Editing a minibinder against the UPF0311 protein ASE78_17960

The surface covered by this 79-residue minibinder lay across several strands and neighbouring loops of the bacterial UPF0311 protein ASE78_17960, and mixed charged side chains with aromatic and proline rings. All the structures and binding outcomes here were computed, and none was measured.

Target sequence: MSALTLASLPAPLRSIATQPLFAMRFDVRGPENVGATPGADRRIGVITGGRFEGERLRGEVLDGGSDWQSVRRDGSWTLDVRVVLRTDDGALIGMTYGGVRRGPPEILAALARGEDVDPASYYFRSNPVFETASEKYAWLNGILAIGTGHRFPDGPLYSIFEVL

Starting binder: SPKYARLYLLVFQDAKESIERKQMYRDPELARERLRRMIDWIRRNIDRMSPEDRERGERLLRELERLLREVEEIIRARQ

Predicted complex (target, then binder):
Amino acid sequence: MSALTLASLPAPLRSIATQPLFAMRFDVRGPENVGATPGADRRIGVITGGRFEGERLRGEVLDGGSDWQSVRRDGSWTLDVRVVLRTDDGALIGMTYGGVRRGPPEILAALARGEDVDPASYYFRSNPVFETASEKYAWLNGILAIGTGHRFPDGPLYSIFEVL
Amino acid sequence: SPKYARLYLLVFQDAKESIERKQMYRDPELARERLRRMIDWIRRNIDRMSPEDRERGERLLRELERLLREVEEIIRARQ
């Protein structure tokens, strides 16, 4: 009798596959340093725009979103982001995600100084979900997604993947 | 390392187009700050880029500098 491990499960339960969804870049202001509150060491960024593009959808990020970040005791960062996307053919999509950014202190410091850092040298992952009333893009309501990303001097870039 | 120089320049080009279309009129002070950051990054890294990426970087740098002057004029005109 095999142990009840992932390796012992049937194929549909043994692994997760993904496929590309879109790349997304934010125009950002901040983050503003709220500081060490009783609940979090808080930073808040304002998302003022941006663009996204993939094979199935593309468009712009609307002004008015936010990125509620915290710095945890171990130096890792968490994100809590809400934005509205507008496709090039006019559909509106709500996009909400959490995330984690962590890595060696020297790498995170280099990012903060705007230095050229290898995206593979640190961990930056997100878990987007979507909602829309658009009939054409309704399939977004029924998926989970994951992302990776990189902090550029001007703002973040995300690579978003549909979980299959 | 200039390993990702082309990617940085691509991202900056996209940001420049966003500034040109909307932001420089809506929030020129933020546009100025963003342009300064991109210009500074290119200036600090241009000598370590490949010849091909350096050519792209120099062209983009001139465009960003021109746009920065336009944004500064908008700011002055509104004061």

At the start, the binder's first helix laid L7, Y8, V11 and F12 over target F152 and P153. Its second helix set W41 against target P153 and paired R34 with target D27 and D154. Every edit below was made to the binder, and each step was built on and compared with the best design so far.

Step 1, A to P at position 15 with Q to V at position 23, was a large predicted loss for binding. Binder A15 had only grazed target R25 and D154, as binder Q23 had target T48, and the variant could not be placed reliably. Proline may have disrupted the first helix, although neither edit was tested alone.

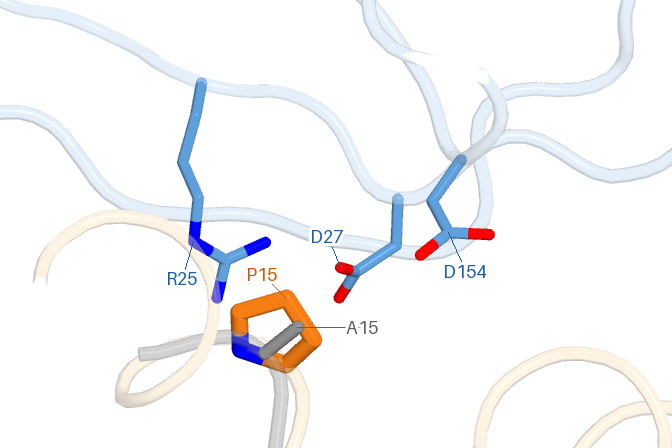
A to P at position 15, with the old side chain gray, the new one orange, and target R25, D27 and D154 blue. The close-ups each come from a single predicted structure, whose polar contacts are dashed; a bond that most other predictions lack is treated as absent in the text.

In step 2, R to I at position 44 left the modelled grip about as tight as before. This second-helix arginine had just brushed target R113 and G114, and isoleucine made no lasting contact, so there was probably little to lose.

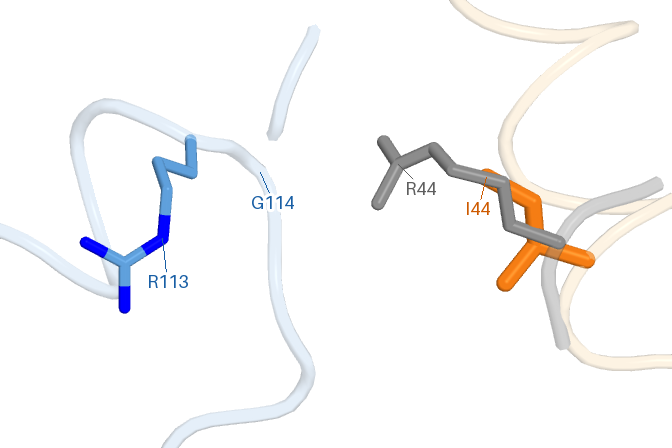
R to I at position 44, with target R113 and G114.

Step 3 combined D to Q at position 14 with R to D at position 34, which hurt predicted binding. Binder D14 had formed salt bridges with target R25 and R51, and binder R34 with target D27 and D154. No dependable pose emerged. Both edits removed complementary charges, and an aspartate facing two target aspartates would plausibly be repelled.

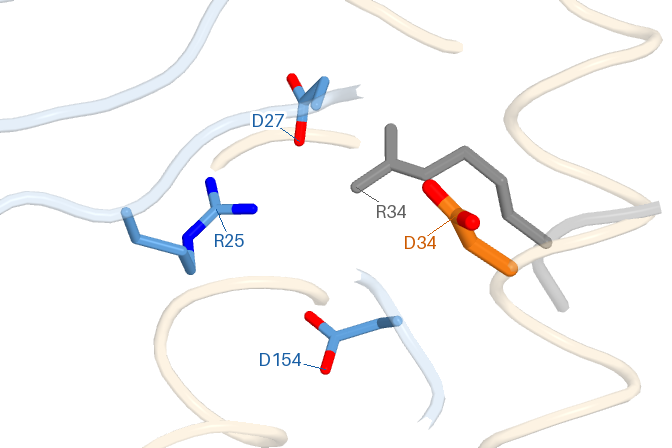
R to D at position 34, with target R25, D27 and D154.

For step 4, R to Y at position 44, the computed result was rough parity with the best design so far. Like isoleucine, tyrosine found no steady partner, suggesting a peripheral position. The starting design stayed in place.

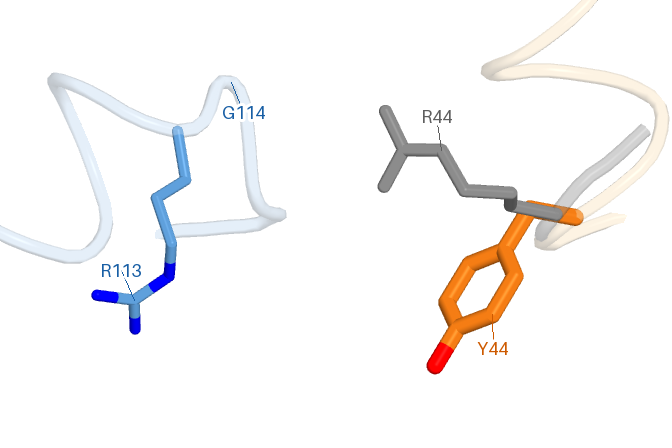
R to Y at position 44, with target R113 and G114.

In step 5, the binder carrying P to N at position 2 and S to Y at position 18 showed a gain in predicted affinity. Position 2 went from grazing target D116 to no steady contact. In the first helix, Y18 kept serine's hydrogen bond to target D27 and added packing against target D27 and R51. That made the ring the likelier contributor, though it was not isolated. Binder K3 and D14 lost salt bridges to target D118 and R25, respectively. Both edits were carried forward.

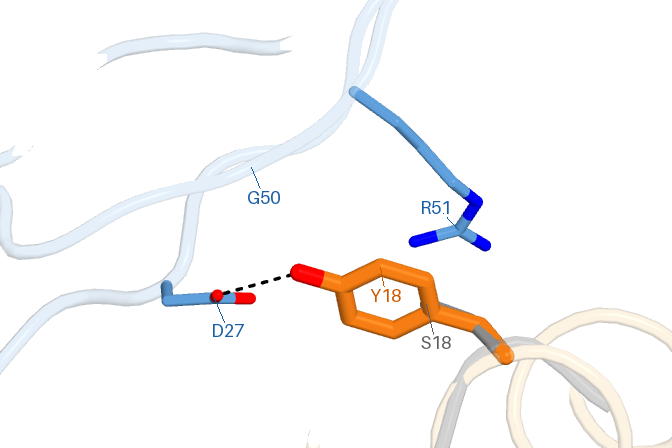
S to Y at position 18, with the old binder laid onto the new pose beside target D27, G50 and R51.

Step 6, L to E at position 30 with R to H at position 44, was a heavy loss for modelled binding, and left no reliable pose. Binder L30, in the second helix, had rested on target D27, where glutamate would meet a like charge. Since position 44 had tolerated other replacements, the glutamate was the stronger suspect.

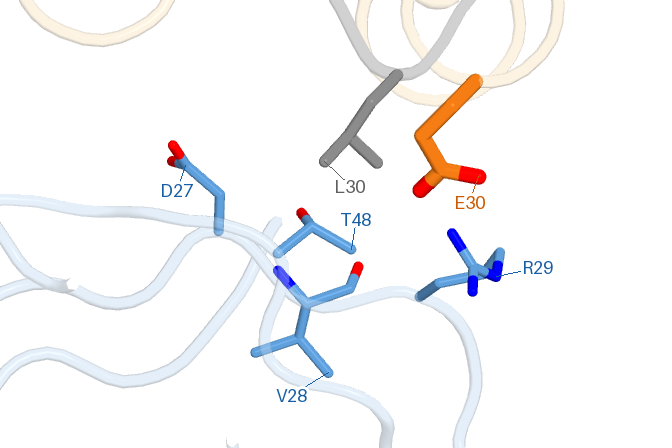
L to E at position 30, with target D27, V28, R29 and T48.

In step 7, V to M at position 11 with R to F at position 37 made the predicted grip far looser. Binder V11 had sat against target F152, and binder R37 against target P153. The new shapes may have fitted poorly, but with no trustworthy pose the cause stayed open.

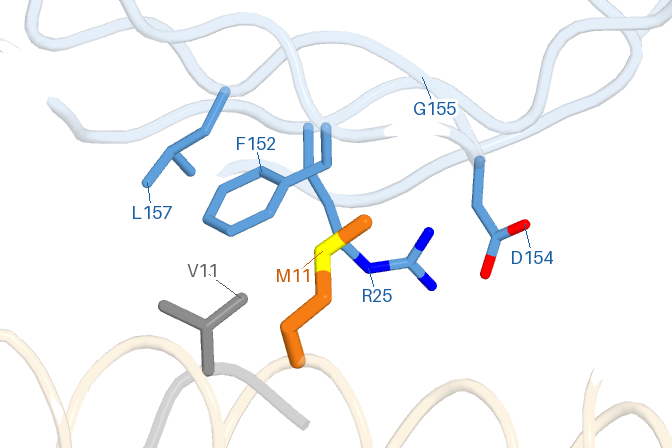
V to M at position 11, with target residues including F152, D154 and L157.

Step 8 paired D to S at position 14 with Q to K at position 23, which badly hurt computed binding. Serine gave up the salt bridge to target R51. Lysine replaced a hydrogen bond to target D27 with a salt bridge and also bonded to target T48, while binder W41 lost its hydrogen bond to the target G114 backbone. The new contacts apparently did not cover the losses.

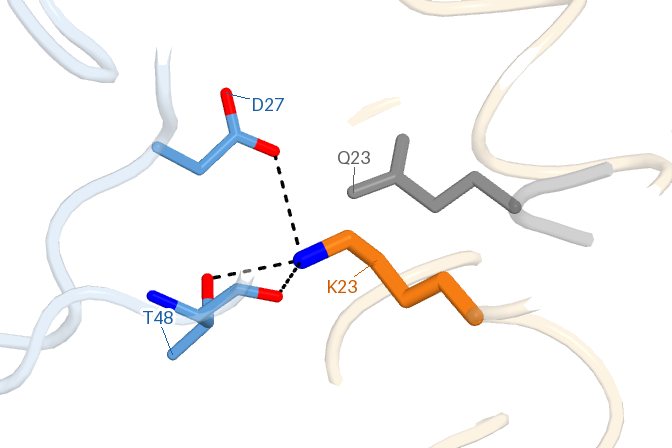
Q to K at position 23, with target D27 and T48.

For step 9, F to D at position 12, the predicted result was a large loss relative to the best design so far. The phenylalanine had lain against target P153 and D154, whereas aspartate held no steady contact and the pose shifted. This lone edit suggested that the spot favored nonpolar bulk over an acid near target D154.

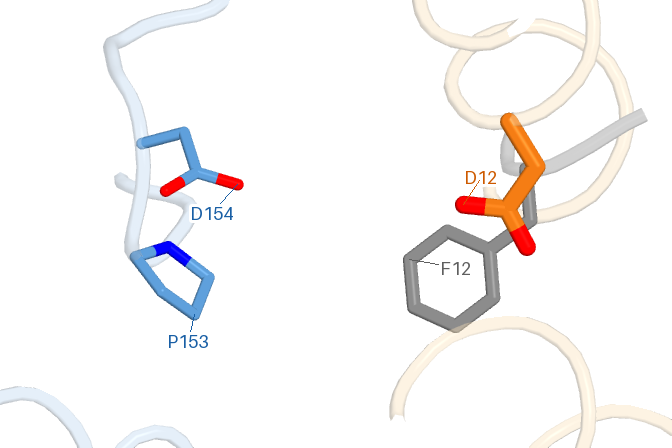
F to D at position 12, with target P153 and D154.

In step 10, the binder with Q to H at position 23 gained predicted affinity. This loop residue traded its hydrogen bond to target D27 for packing against it, and binder R44 picked up a hydrogen bond to the target G114 backbone. A compact ring may have fitted better than a flexible amide. The edit was kept.

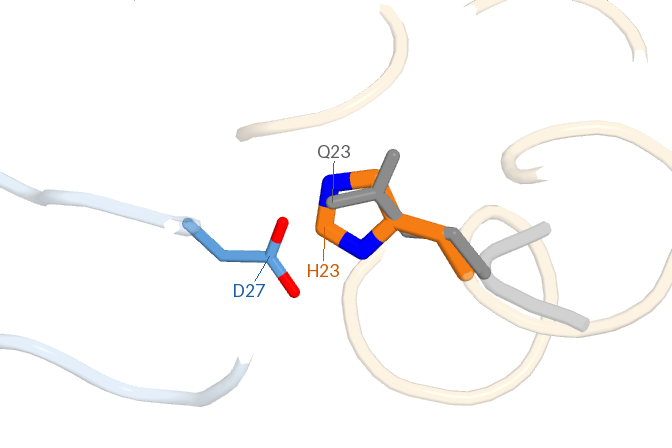
Q to H at position 23, with target D27.

Step 11, R to E at position 21 with K to H at position 22, was a large computed loss for binding. Binder R21 had lacked a steady partner, and glutamate gained a salt bridge to target R51. However, histidine lost lysine's bridge to target E60, and binder Y18 came away from target D27. The new charge pair seemed a poor exchange.

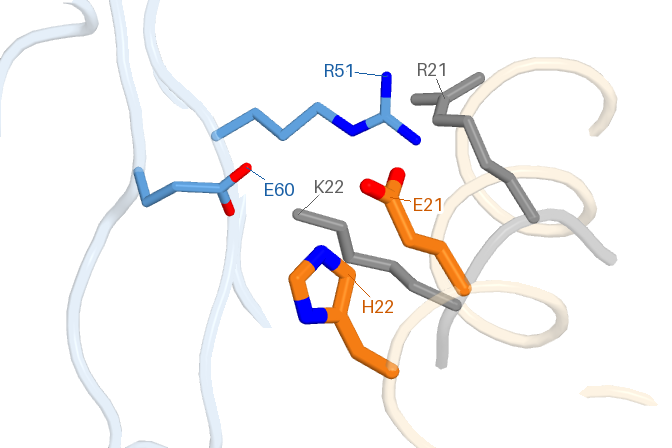
R to E at position 21 and K to H at position 22, with target R51 and E60.

In step 12, H to Q at position 23 with L to N at position 30 loosened the modelled grip. Both old side chains had pressed on target D27, with leucine also reaching target V28, and both replacements made only glancing contact. Undoing step 10 probably explained some of the loss, leaving asparagine's share uncertain.

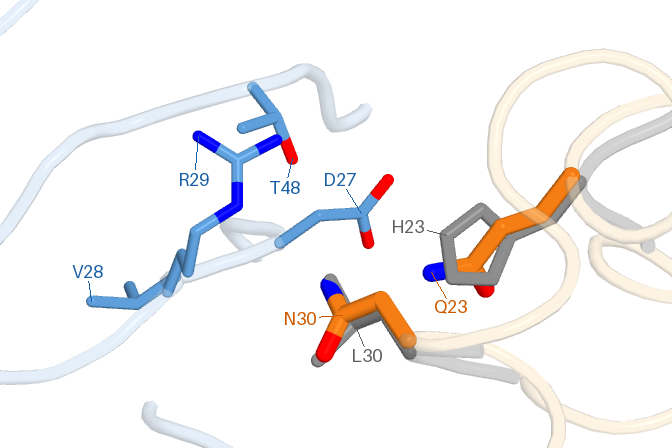
H to Q at position 23 and L to N at position 30, with target D27, V28, R29 and T48.

Step 13 brought N to V at position 2 and Y to W at position 18, which helped predicted binding. Tryptophan retained tyrosine's contacts and extended onto target G50 and E60, consistent with a broader ring that could still donate a hydrogen bond. Valine settled against target D116, which asparagine had only brushed, and the backbone of binder K3 and Y4 hydrogen-bonded to that aspartate. Either edit could have contributed, and both were carried forward.

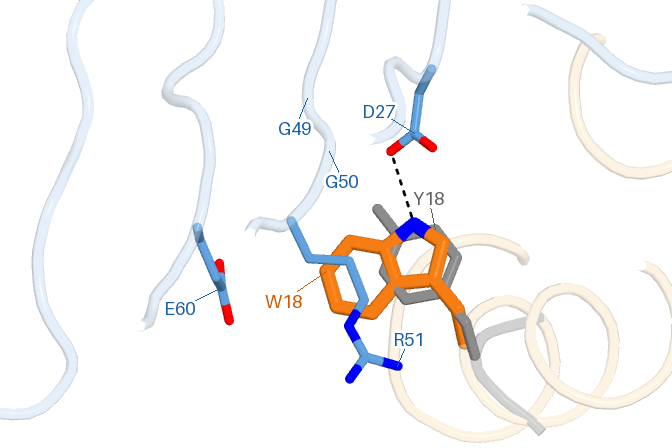
Y to W at position 18, with target D27, G49, G50, R51 and E60.

For step 14, K to F at position 3 with W to K at position 41, the result was a steep drop in computed binding. Binder K3 had bonded to target D116 through its backbone, while binder W41 had covered target G114 and P153 and hydrogen-bonded to the G114 backbone. Losing the indole was a plausible cause, but there was no reliable pose to inspect.

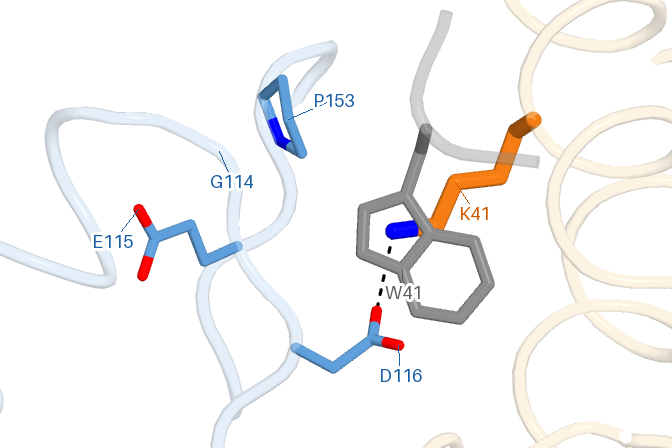
W to K at position 41, with target G114, E115, D116 and P153.

In step 15, the binder carrying W to D at position 18 and K to G at position 22 showed a large loss of predicted affinity. Aspartate replaced broad ring contacts with a like charge near target D27, and glycine removed the salt bridge to target E60. Either could have been costly.

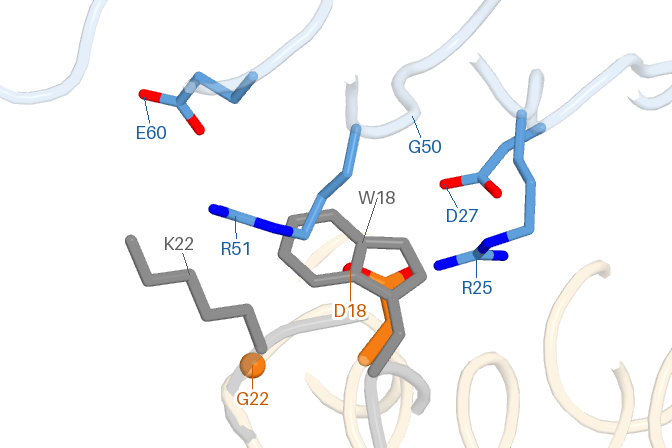
W to D at position 18 and K to G at position 22, with target R25, D27, G50, R51 and E60.

Step 16, R to K at position 34, was a large predicted loss for binding. Lysine kept the salt bridge to target D27 and the hydrogen bond to the target D154 backbone, but lost the bridge and packing with D154. Binder residues 2 to 4 also lost contacts with target D116. Charge alone seemed insufficient, perhaps because arginine's broad guanidinium group could span both aspartates.

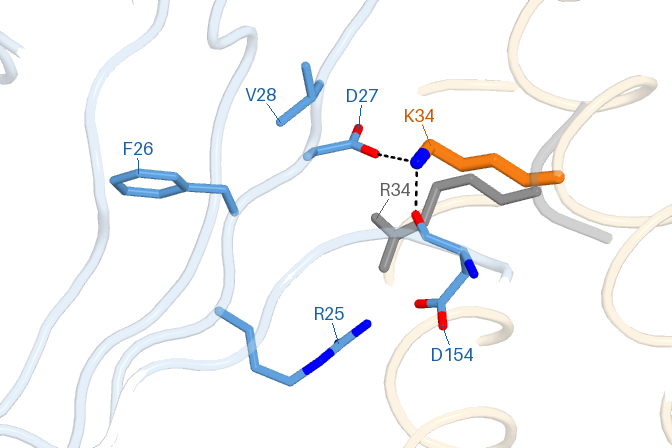
R to K at position 34, with target R25, F26, D27, V28 and D154.

In step 17, V to Y at position 2 gave a looser modelled grip. Tyrosine still leaned on target D116, but the backbone hydrogen bonds from binder K3 and Y4 disappeared. The larger ring may have displaced the end of the chain.

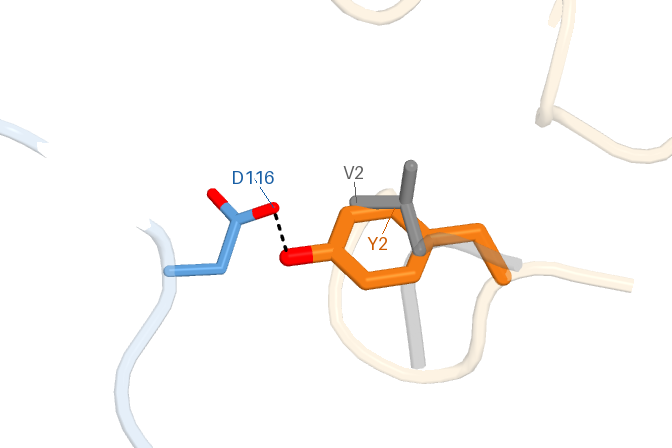
V to Y at position 2, with target D116.

The best design overall came from step 13 and was predicted to bind far better than the start. It carried P to V at position 2, S to W at position 18 and Q to H at position 23.

Final binder: SVKYARLYLLVFQDAKEWIERKHMYRDPELARERLRRMIDWIRRNIDRMSPEDRERGERLLRELERLLREVEEIIRARQ

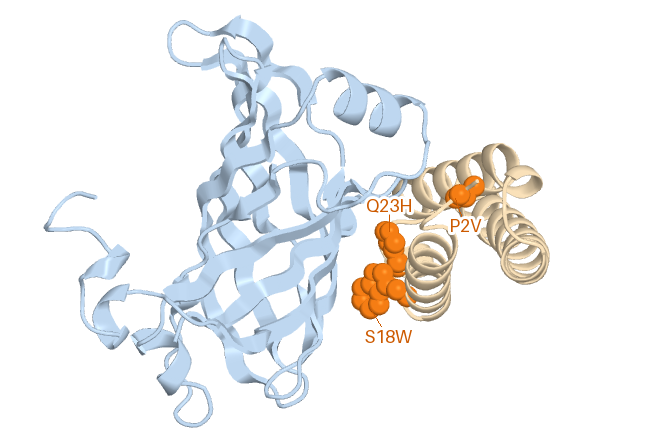
The final complex, with the target pale blue, the binder pale orange and the side chains that differ from the start as orange spheres.

Against this target, the predictions favored nonpolar and aromatic cover over target F152 and P153, supplied by binder L7, Y8, V11, F12 and W41. Around target D27, they favored a large, hydrogen-bonding aromatic at binder position 18, histidine at 23, leucine at 30, and arginine at 34 to reach target D154 too. The best model also paired binder D14 with target R51 and binder K22 with target E60, while a compact valine at position 2 left the nearby backbone bonded to target D116.

Single edits supported the preferences at binder positions 2, 12, 23 and 34 and showed position 44 to be tolerant, while the rest depended on paired edits or contacts alone. The predictions argued against acids at binder positions 12, 18, 30 and 34, proline within the first helix, tyrosine at position 2, and treating lysine as a stand-in for R34.